# Notebook: a nanobody on the strand and helix face of a LytR/AlgR-type regulator

## The surface and the starting loops

The surface covered here joins two parts of the target. One is a strand region, Q78 to D81 with R89 nearby, flanked by loop residues I77, F82 and N83. The other is a helix carrying K107, F110 and K111. Together they offer a greasy patch (I77, I80, F82, F110), a positive edge (K107, K111) and exposed strand backbone. The target is a LytR/AlgR family response regulator transcription factor from Aquirufa, possibly one domain of it.

Target sequence: MTVTIRKEQSCTLVIGDQTICIKDILRIEGEGNYSKFHMQDGSKIISCRTLKYFEPYLLERGFIRPSKSAIVNMNAIQAIDFNIHKSIRLVNQHQVTISRRQIKPLKDLFKAAAQQS

The binder is a nanobody, a single antibody domain that binds through three loops, CDR1 to CDR3. Its residues are numbered sequentially along the chain.

Starting binder sequence: EVQLVESGGGLVQPGGSLRLSCAASGFTVDDYDMAWFRQAPGKEREGVSGINELFGNTYYADSVKGRFTISSDNAKNTVYLQMNSLRPEDTAVYYCARSDMVMRYFPGESDMDYWGKGTLVTVSS

The predicted pose of the binder on its target:
Amino acid sequence: MTVTIRKEQSCTLVIGDQTICIKDILRIEGEGNYSKFHMQDGSKIISCRTLKYFEPYLLERGFIRPSKSAIVNMNAIQAIDFNIHKSIRLVNQHQVTISRRQIKPLKDLFKAAAQQS
Amino acid sequence: EVQLVESGGGLVQPGGSLRLSCAASGFTVDDYDMAWFRQAPGKEREGVSGINELFGNTYYADSVKGRFTISSDNAKNTVYLQMNSLRPEDTAVYYCARSDMVMRYFPGESDMDYWGKGTLVTVSS
Repeated sequence: MTVTIRKEQSCTLVIGDQTICIKDILRIEGEGNYSKFHMQDGSKIISCRTLKYFEPYLLERGFIRPSKSAIVNMNAIQAIDFNIHKSIRLVNQHQVTISRRQIKPLKDLFKAAAQQS
Repeated sequence: EVQLVESGGGLVQPGGSLRLSCAASGFTVDDYDMAWFRQAPGKEREGVSGINELFGNTYYADSVKGRFTISSDNAKNTVYLQMNSLRPEDTAVYYCARSDMVMRYFPGESDMDYWGKGTLVTVSS
């Protein structure tokens, strides 16, 4: 029996000439035709790709898409307001809006993840 | 109408056990942070325990760890506090509370938007 783990799929992403570890991403902001990566250390990395390009890879690796304009690292979430403000508060206190369509899918996702622990 | 109704309080000897219940209506407990607080005579209300299903977390004040257990029954829409090895200093009115935010930390009193009326627990010989 063989278990194969691909380091590139689980850990890294290449943006231009930079290789980054995805665990260091707090959130990714969609701005027109480009994406801005907000890193744990406060730095920002810009890609000429849209959020749609990164979504398939990241959503399998602990990220969520709460709106058309944002991808968020689940591990960076400090609190969620599903009712009044419909927003996610990250560990750096930044708030990300949750679109109405994503409220129930996100609740379901977190509940399923909690059952695995 | 959001309502929280506590029950299960009473008089118990030191070392004894009680189980408090918080029956909720007007919302589903598994979608919110739920917590127990207590207020002893002459003291400020303090957090005892909290639970949320969204992140799969339970929280306990240091003074009750290992003795108290929080749980929920989604089918009955009820949150429980099992209190074992009770001490005279556990004597207080116990309140059930809800927060409209779901947090990855032990919520404080100011995070709660609805409160029950409380149930008295007296631990005395």

At the start, D30 and D31 in CDR1 faced the lysines, L54 and F55 in CDR2 sat on the greasy patch, and CDR3 ran along the strand. Structures and outcomes alike were computed, never measured, so every statement about binding here is a model's prediction.

## CDR3 along the strand, CDR1 by the lysines

Trial 1 combined M101->E + M103->F, both in CDR3. The pair appeared beneficial to predicted binding, and both mutations were carried forward. M101 had packed on the target's A79, I80 and D81; E101 kept A79 and D81 and formed a salt bridge with R89. M103 had made only slight contact with Q78 and A79, whereas F103 packed on A79. A new charge pair and a larger aromatic surface may both have helped, but the trial could not separate them.

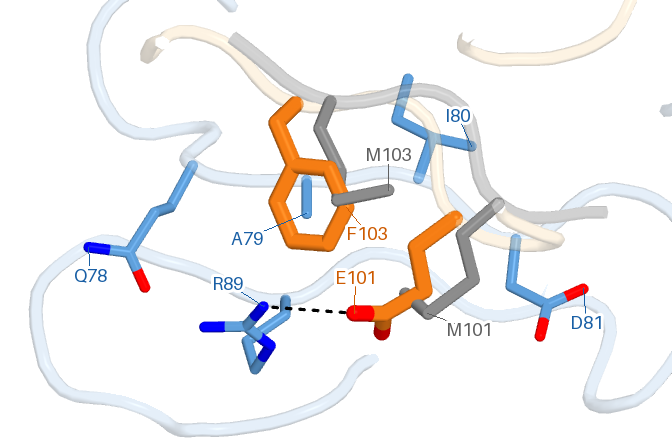
Close-up of M101->E + M103->F, old side chains gray and new ones orange, with target residues Q78, A79, I80, D81 and R89 in blue. Here and below, any dashes link polar atoms that lie close in one sampled model; the text counts only contacts that most of the models share.

Trial 2 was D31->N in CDR1. With this mutation, the predicted affinity of the binder for the target fell, and D31 stayed. D31 had formed salt bridges with K107 and K111; N31 only grazed them and N83. Asparagine is close to aspartate in size but carries no charge, so the lost attraction to two lysines probably explains the drop.

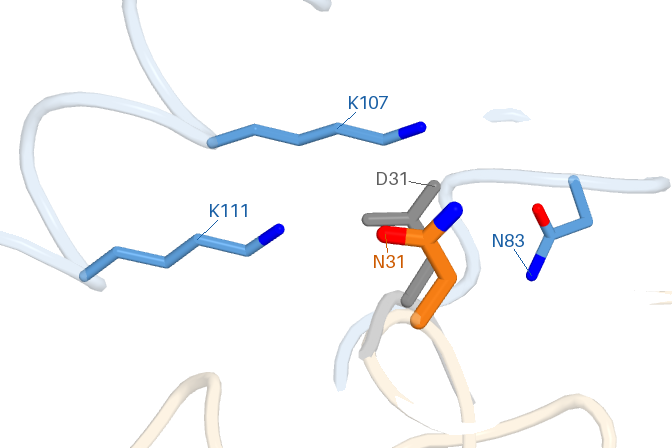
Close-up of D31->N with target residues N83, K107 and K111.

## The CDR2 tip on the greasy patch

Trial 3 combined Y32->L in CDR1 with L54->E in CDR2. Once the two were introduced, the modelled interaction weakened greatly, and neither was kept. Y32 had packed on N83, and L54 on I80, F82 and F110. The model gave no dependable placement for the variant, so its new contacts could not be read. A charged side chain suits a greasy patch poorly, but the share owed to each mutation stayed unknown.

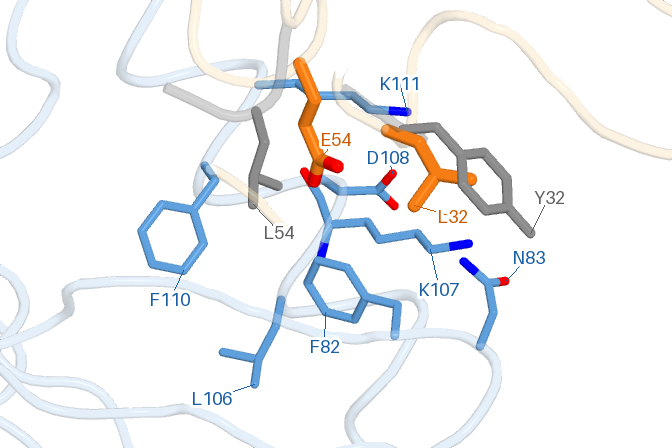
Close-up of Y32->L + L54->E, the variant laid onto the earlier design's pose, with target residues including F82, N83, F110 and K111.

Trial 4 was L54->N alone. The interaction made by this variant was predicted to lose much of its strength against the working design, which stood unchanged. Again the binder could not be placed with confidence. Asparagine is polar, and it probably could not replace leucine's contact with I80, F82 and F110.

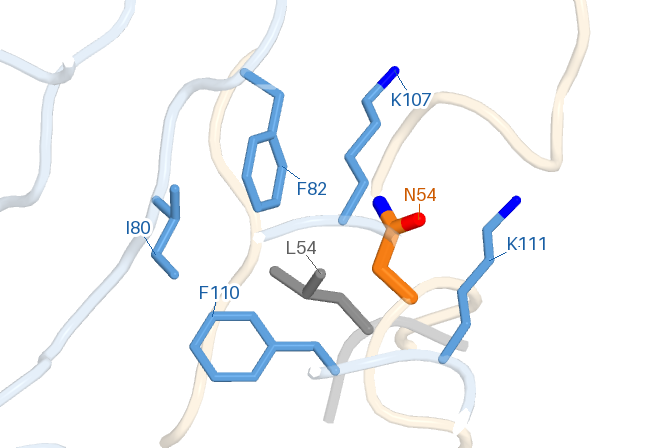
Close-up of L54->N with target residues I80, F82, K107, F110 and K111.

Trial 5 was L54->A, which appeared strongly detrimental to predicted binding and was dropped. This pose was unreliable too. Alanine is nonpolar but small, which suggests that position 54 needs bulk as well as greasiness.

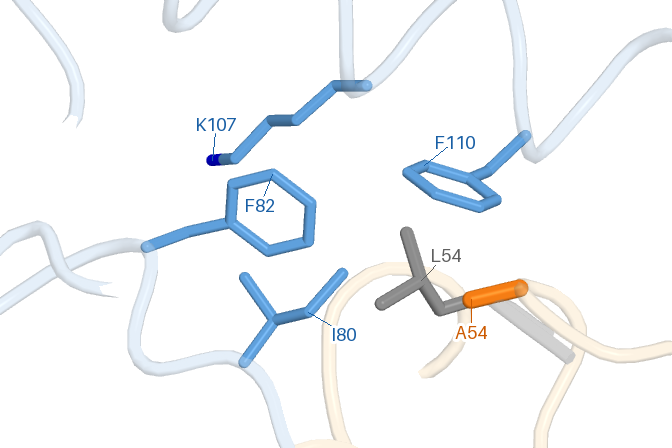
Close-up of L54->A with target residues I80, F82, K107 and F110.

## Beside D81, and back to the helix edge

Trial 6 was D100->N in CDR3. With it, the predicted affinity of the binder for the target rose, and N100 joined the working design. D100 had packed on I84 while lying close to D81, another negative charge. N100 kept the I84 contact without the charge, so relief of that repulsion is the likely reason.

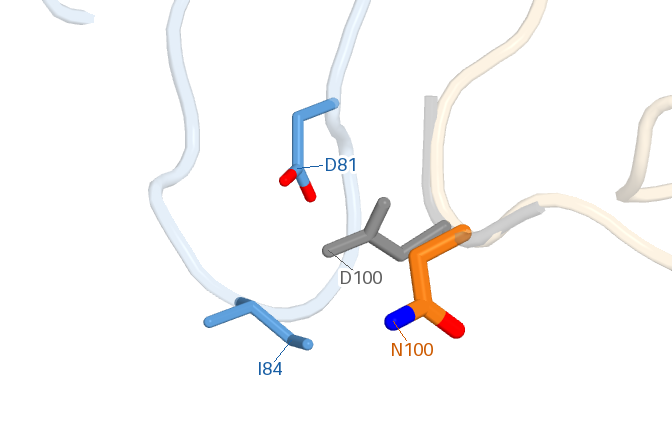
Close-up of D100->N with target residues D81 and I84.

Trial 7 tested D31->N again, now beside N100. Once it was introduced, the predicted interaction weakened as before, and D31 stayed. This time N31 did make a hydrogen bond to K111, yet both salt bridges were gone. One neutral hydrogen bond seems a poor substitute for a charge shared with two lysines.

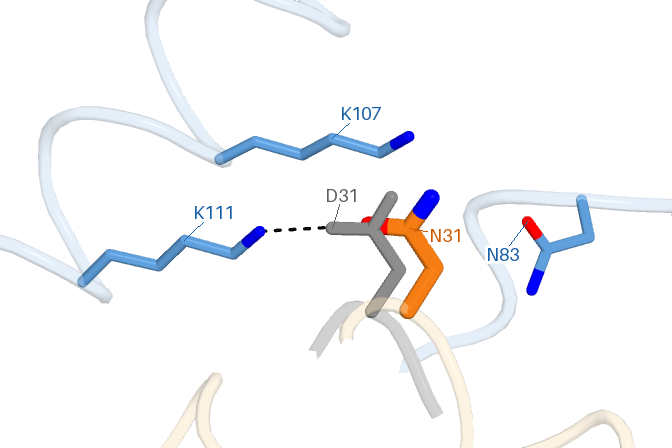
Close-up of D31->N in the later working design, with target residues N83, K107 and K111.

Trial 8 was G56->I in CDR2. The interaction made by this variant was predicted to lose strength against the working design, so G56 remained. G56 had only brushed A114, and I56 found no steady contact at all. The hydrogen bond between the binder's Y32 and the target's N83 also disappeared. The added bulk may have disturbed the fit, though the contacts do not show how.

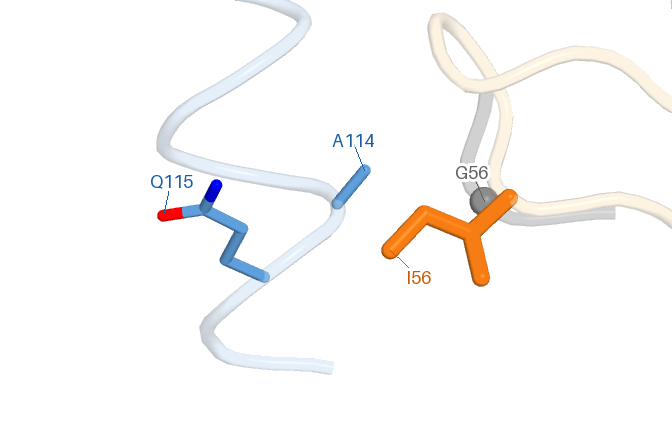
Close-up of G56->I with target residues A114 and Q115.

## R104, position 54 and V102

Trial 9 was R104->I in CDR3. It appeared severely detrimental to predicted binding and was rejected. The side chain of R104 had hydrogen-bonded to the backbone of M74 and packed on Q78, while its own backbone hydrogen-bonded with that of Q78. The variant had no trustworthy pose. Isoleucine cannot form the side-chain hydrogen bond, which probably accounts for at least part of the loss.

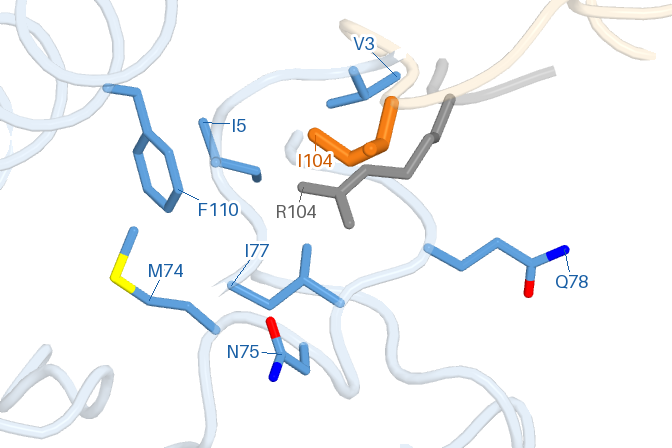
Close-up of R104->I with target residues including M74, I77, Q78 and F110.

Trial 10 was L54->I in CDR2. With it, the predicted affinity of the binder for the target rose by a large margin, and I54 was carried forward. L54 had packed on I80, F82 and F110; I54 packed on F82, F110 and K111, while E101 and V102 now packed on I80. Leucine and isoleucine are equally greasy and equal in size, so the gain probably came from shape, with the branch nearer the backbone.

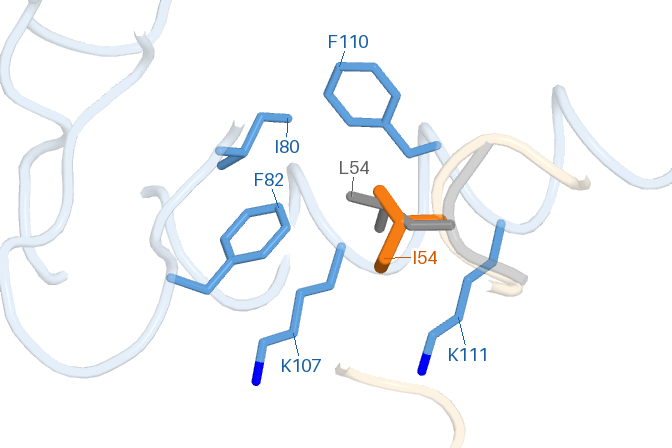
Close-up of L54->I with target residues I80, F82, K107, F110 and K111.

Trial 11 was V102->I in CDR3. Once it was introduced, the modelled interaction persisted essentially unaltered, and V102 was retained. The backbone hydrogen bond with I80 survived. The side chain's packing moved from I80 to F82, and E101 lost its contact with I80. One greasy contact seems to have been traded for another.

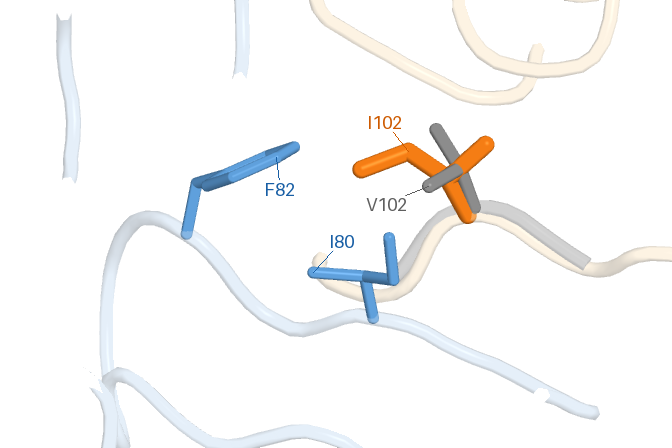
Close-up of V102->I with target residues I80 and F82.

Trial 12 combined I54->S in CDR2 with Y105->V in CDR3. The interaction made by the double variant was predicted to lose a great deal of strength against the working design, and both were dropped. I54 had packed on F82, F110 and K111; Y105 had packed on Q78 and hydrogen-bonded to R89. No reliable pose emerged. Serine is small and polar, and valine cannot hydrogen-bond through its side chain, but the two effects could not be split.

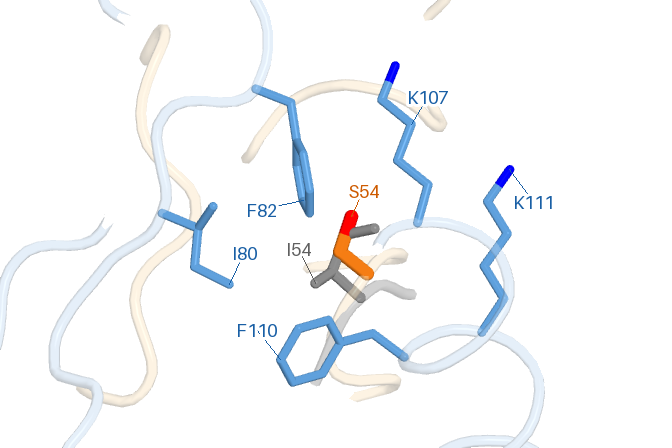
Close-up of I54->S with target residues I80, F82, K107, F110 and K111.

## Y105, D31 and their neighbours

Trial 13 was Y105->W, which appeared detrimental to predicted binding and was not kept. W105 still packed on Q78 but lost the hydrogen bond to R89. Elsewhere N100 gained a hydrogen bond to D81 and E101 a salt bridge with R89, while Y32 lost its hydrogen bond to N83. The missing tyrosine bond to R89 may have cost more than the new contacts returned.

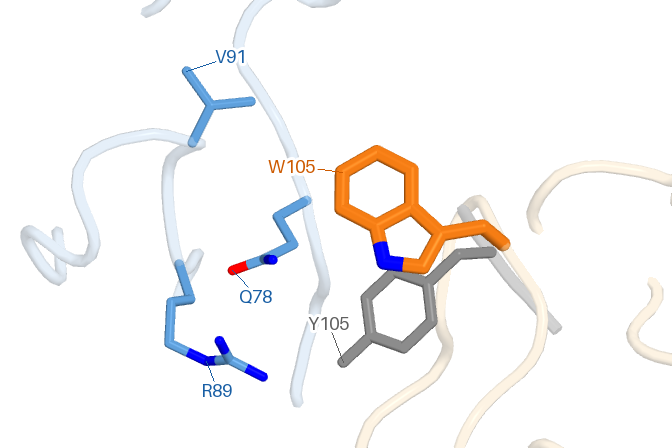
Close-up of Y105->W with target residues Q78, R89 and V91.

Trial 14 was D31->R. With it, the predicted affinity of the binder for the target fell steeply, and D31 stayed. D31 had packed on K107 and formed salt bridges with K107 and K111; R31 instead placed a positive charge close to K107. Repulsion in place of attraction is the likely cause.

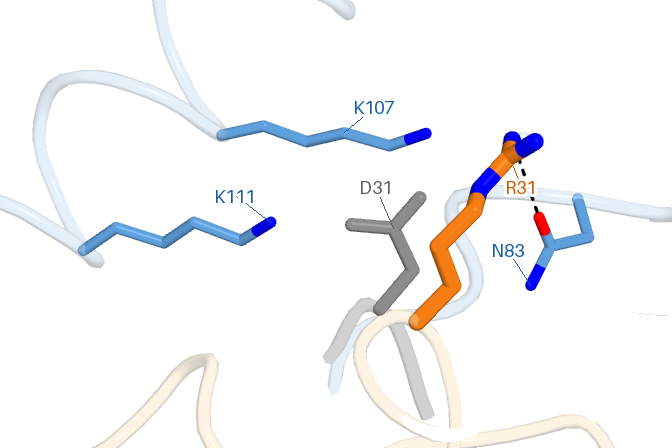
Close-up of D31->R with target residues N83, K107 and K111.

Trial 15 was D31->L. Once it was introduced, the predicted interaction weakened, and the mutation was set aside. L31 still packed on K107 but had no charge to offer either lysine, so packing alone was probably not enough.

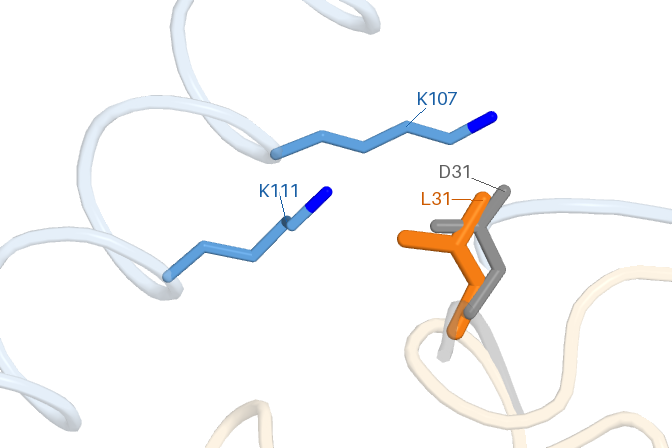
Close-up of D31->L with target residues K107 and K111.

Trial 16 combined F103->L + Y105->W. The interaction made by this variant was predicted to lose much strength against the working design, which was left as it was. L103 only skimmed Q78, A79 and R89, where F103 had packed on A79. W105 again kept Q78 and lost the R89 hydrogen bond. Y105->W alone had cost less, which hints that the smaller, non-aromatic L103 added to the damage.

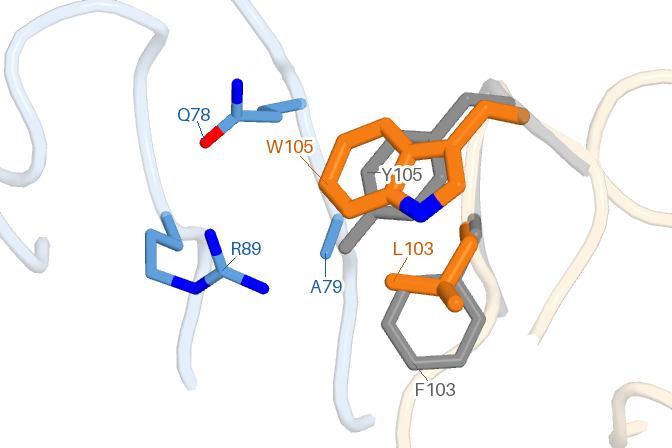
Close-up of F103->L + Y105->W with target residues Q78, A79 and R89.

Trial 17 was Y105->G. It appeared detrimental to predicted binding, and Y105 remained. G105 had no steady contact with the target. E101 gained a salt bridge with R89 and N100 a hydrogen bond to D81, as with tryptophan, but they did not make up for the lost side chain.

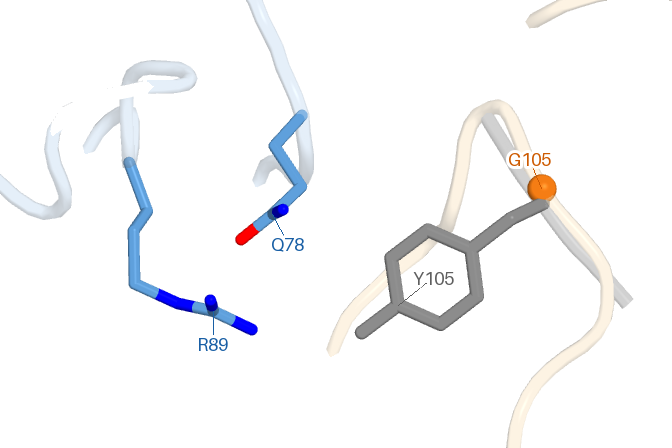
Close-up of Y105->G with target residues Q78 and R89.

Trial 18 combined F55->I in CDR2 with N100->G in CDR3. With the pair, the predicted affinity of the binder for the target fell sharply, and neither was adopted. F55 had packed on I77, I80 and F110; I55 merely grazed A114. N100 had packed on I84; G100 made only faint contact with I80, D81 and N83. Both changes removed side-chain bulk, and their shares could not be told apart.

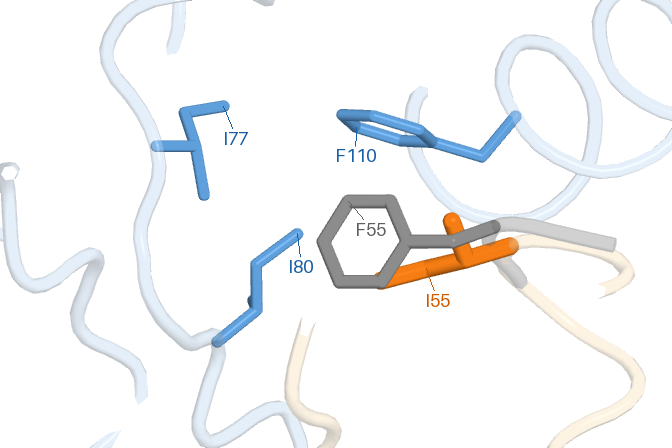
Close-up of F55->I with target residues I77, I80 and F110.

## The complex at the end

The overall best was the working design set in trial 10, carrying L54->I, D100->N, M101->E and M103->F. It was predicted to bind far better than the start, with a confidently modelled interface.

Final binder sequence: EVQLVESGGGLVQPGGSLRLSCAASGFTVDDYDMAWFRQAPGKEREGVSGINEIFGNTYYADSVKGRFTISSDNAKNTVYLQMNSLRPEDTAVYYCARSNEVFRYFPGESDMDYWGKGTLVTVSS

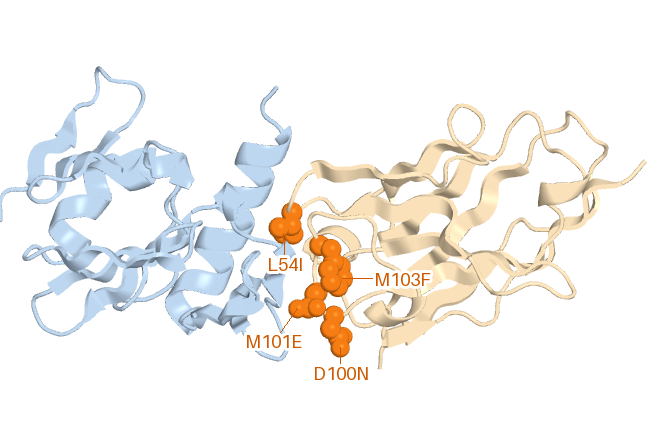
The whole final complex, target pale blue and binder pale orange, with the side chains that differ from the start as orange spheres.

## What this target wants from a binder

The predictions favor a greasy, branched side chain at position 54, against F82 and F110. Isoleucine did best there, leucine was workable, and alanine and asparagine were very costly. Glutamate and serine failed too, though only alongside other mutations. F55 also covers the patch, but its replacement was tested only in a pair.

Facing K107 and K111, position 31 wants a negative charge: asparagine, leucine and arginine all lost ground, arginine most. Near D81, a neutral asparagine at position 100 was preferred to aspartate.

Along the strand, R104 should stay, and Y105 is best kept for its contacts with Q78 and R89. Position 102 tolerated either valine or isoleucine. An aromatic at 103 looks useful, on less direct evidence. E101 arrived together with F103, and its salt bridge with R89 was absent from the final model, so its own value remains open.

What to avoid, on these predictions, is polarity or lost bulk at position 54, positive charge beside the lysines, negative charge at position 100 beside D81, and added bulk at G56.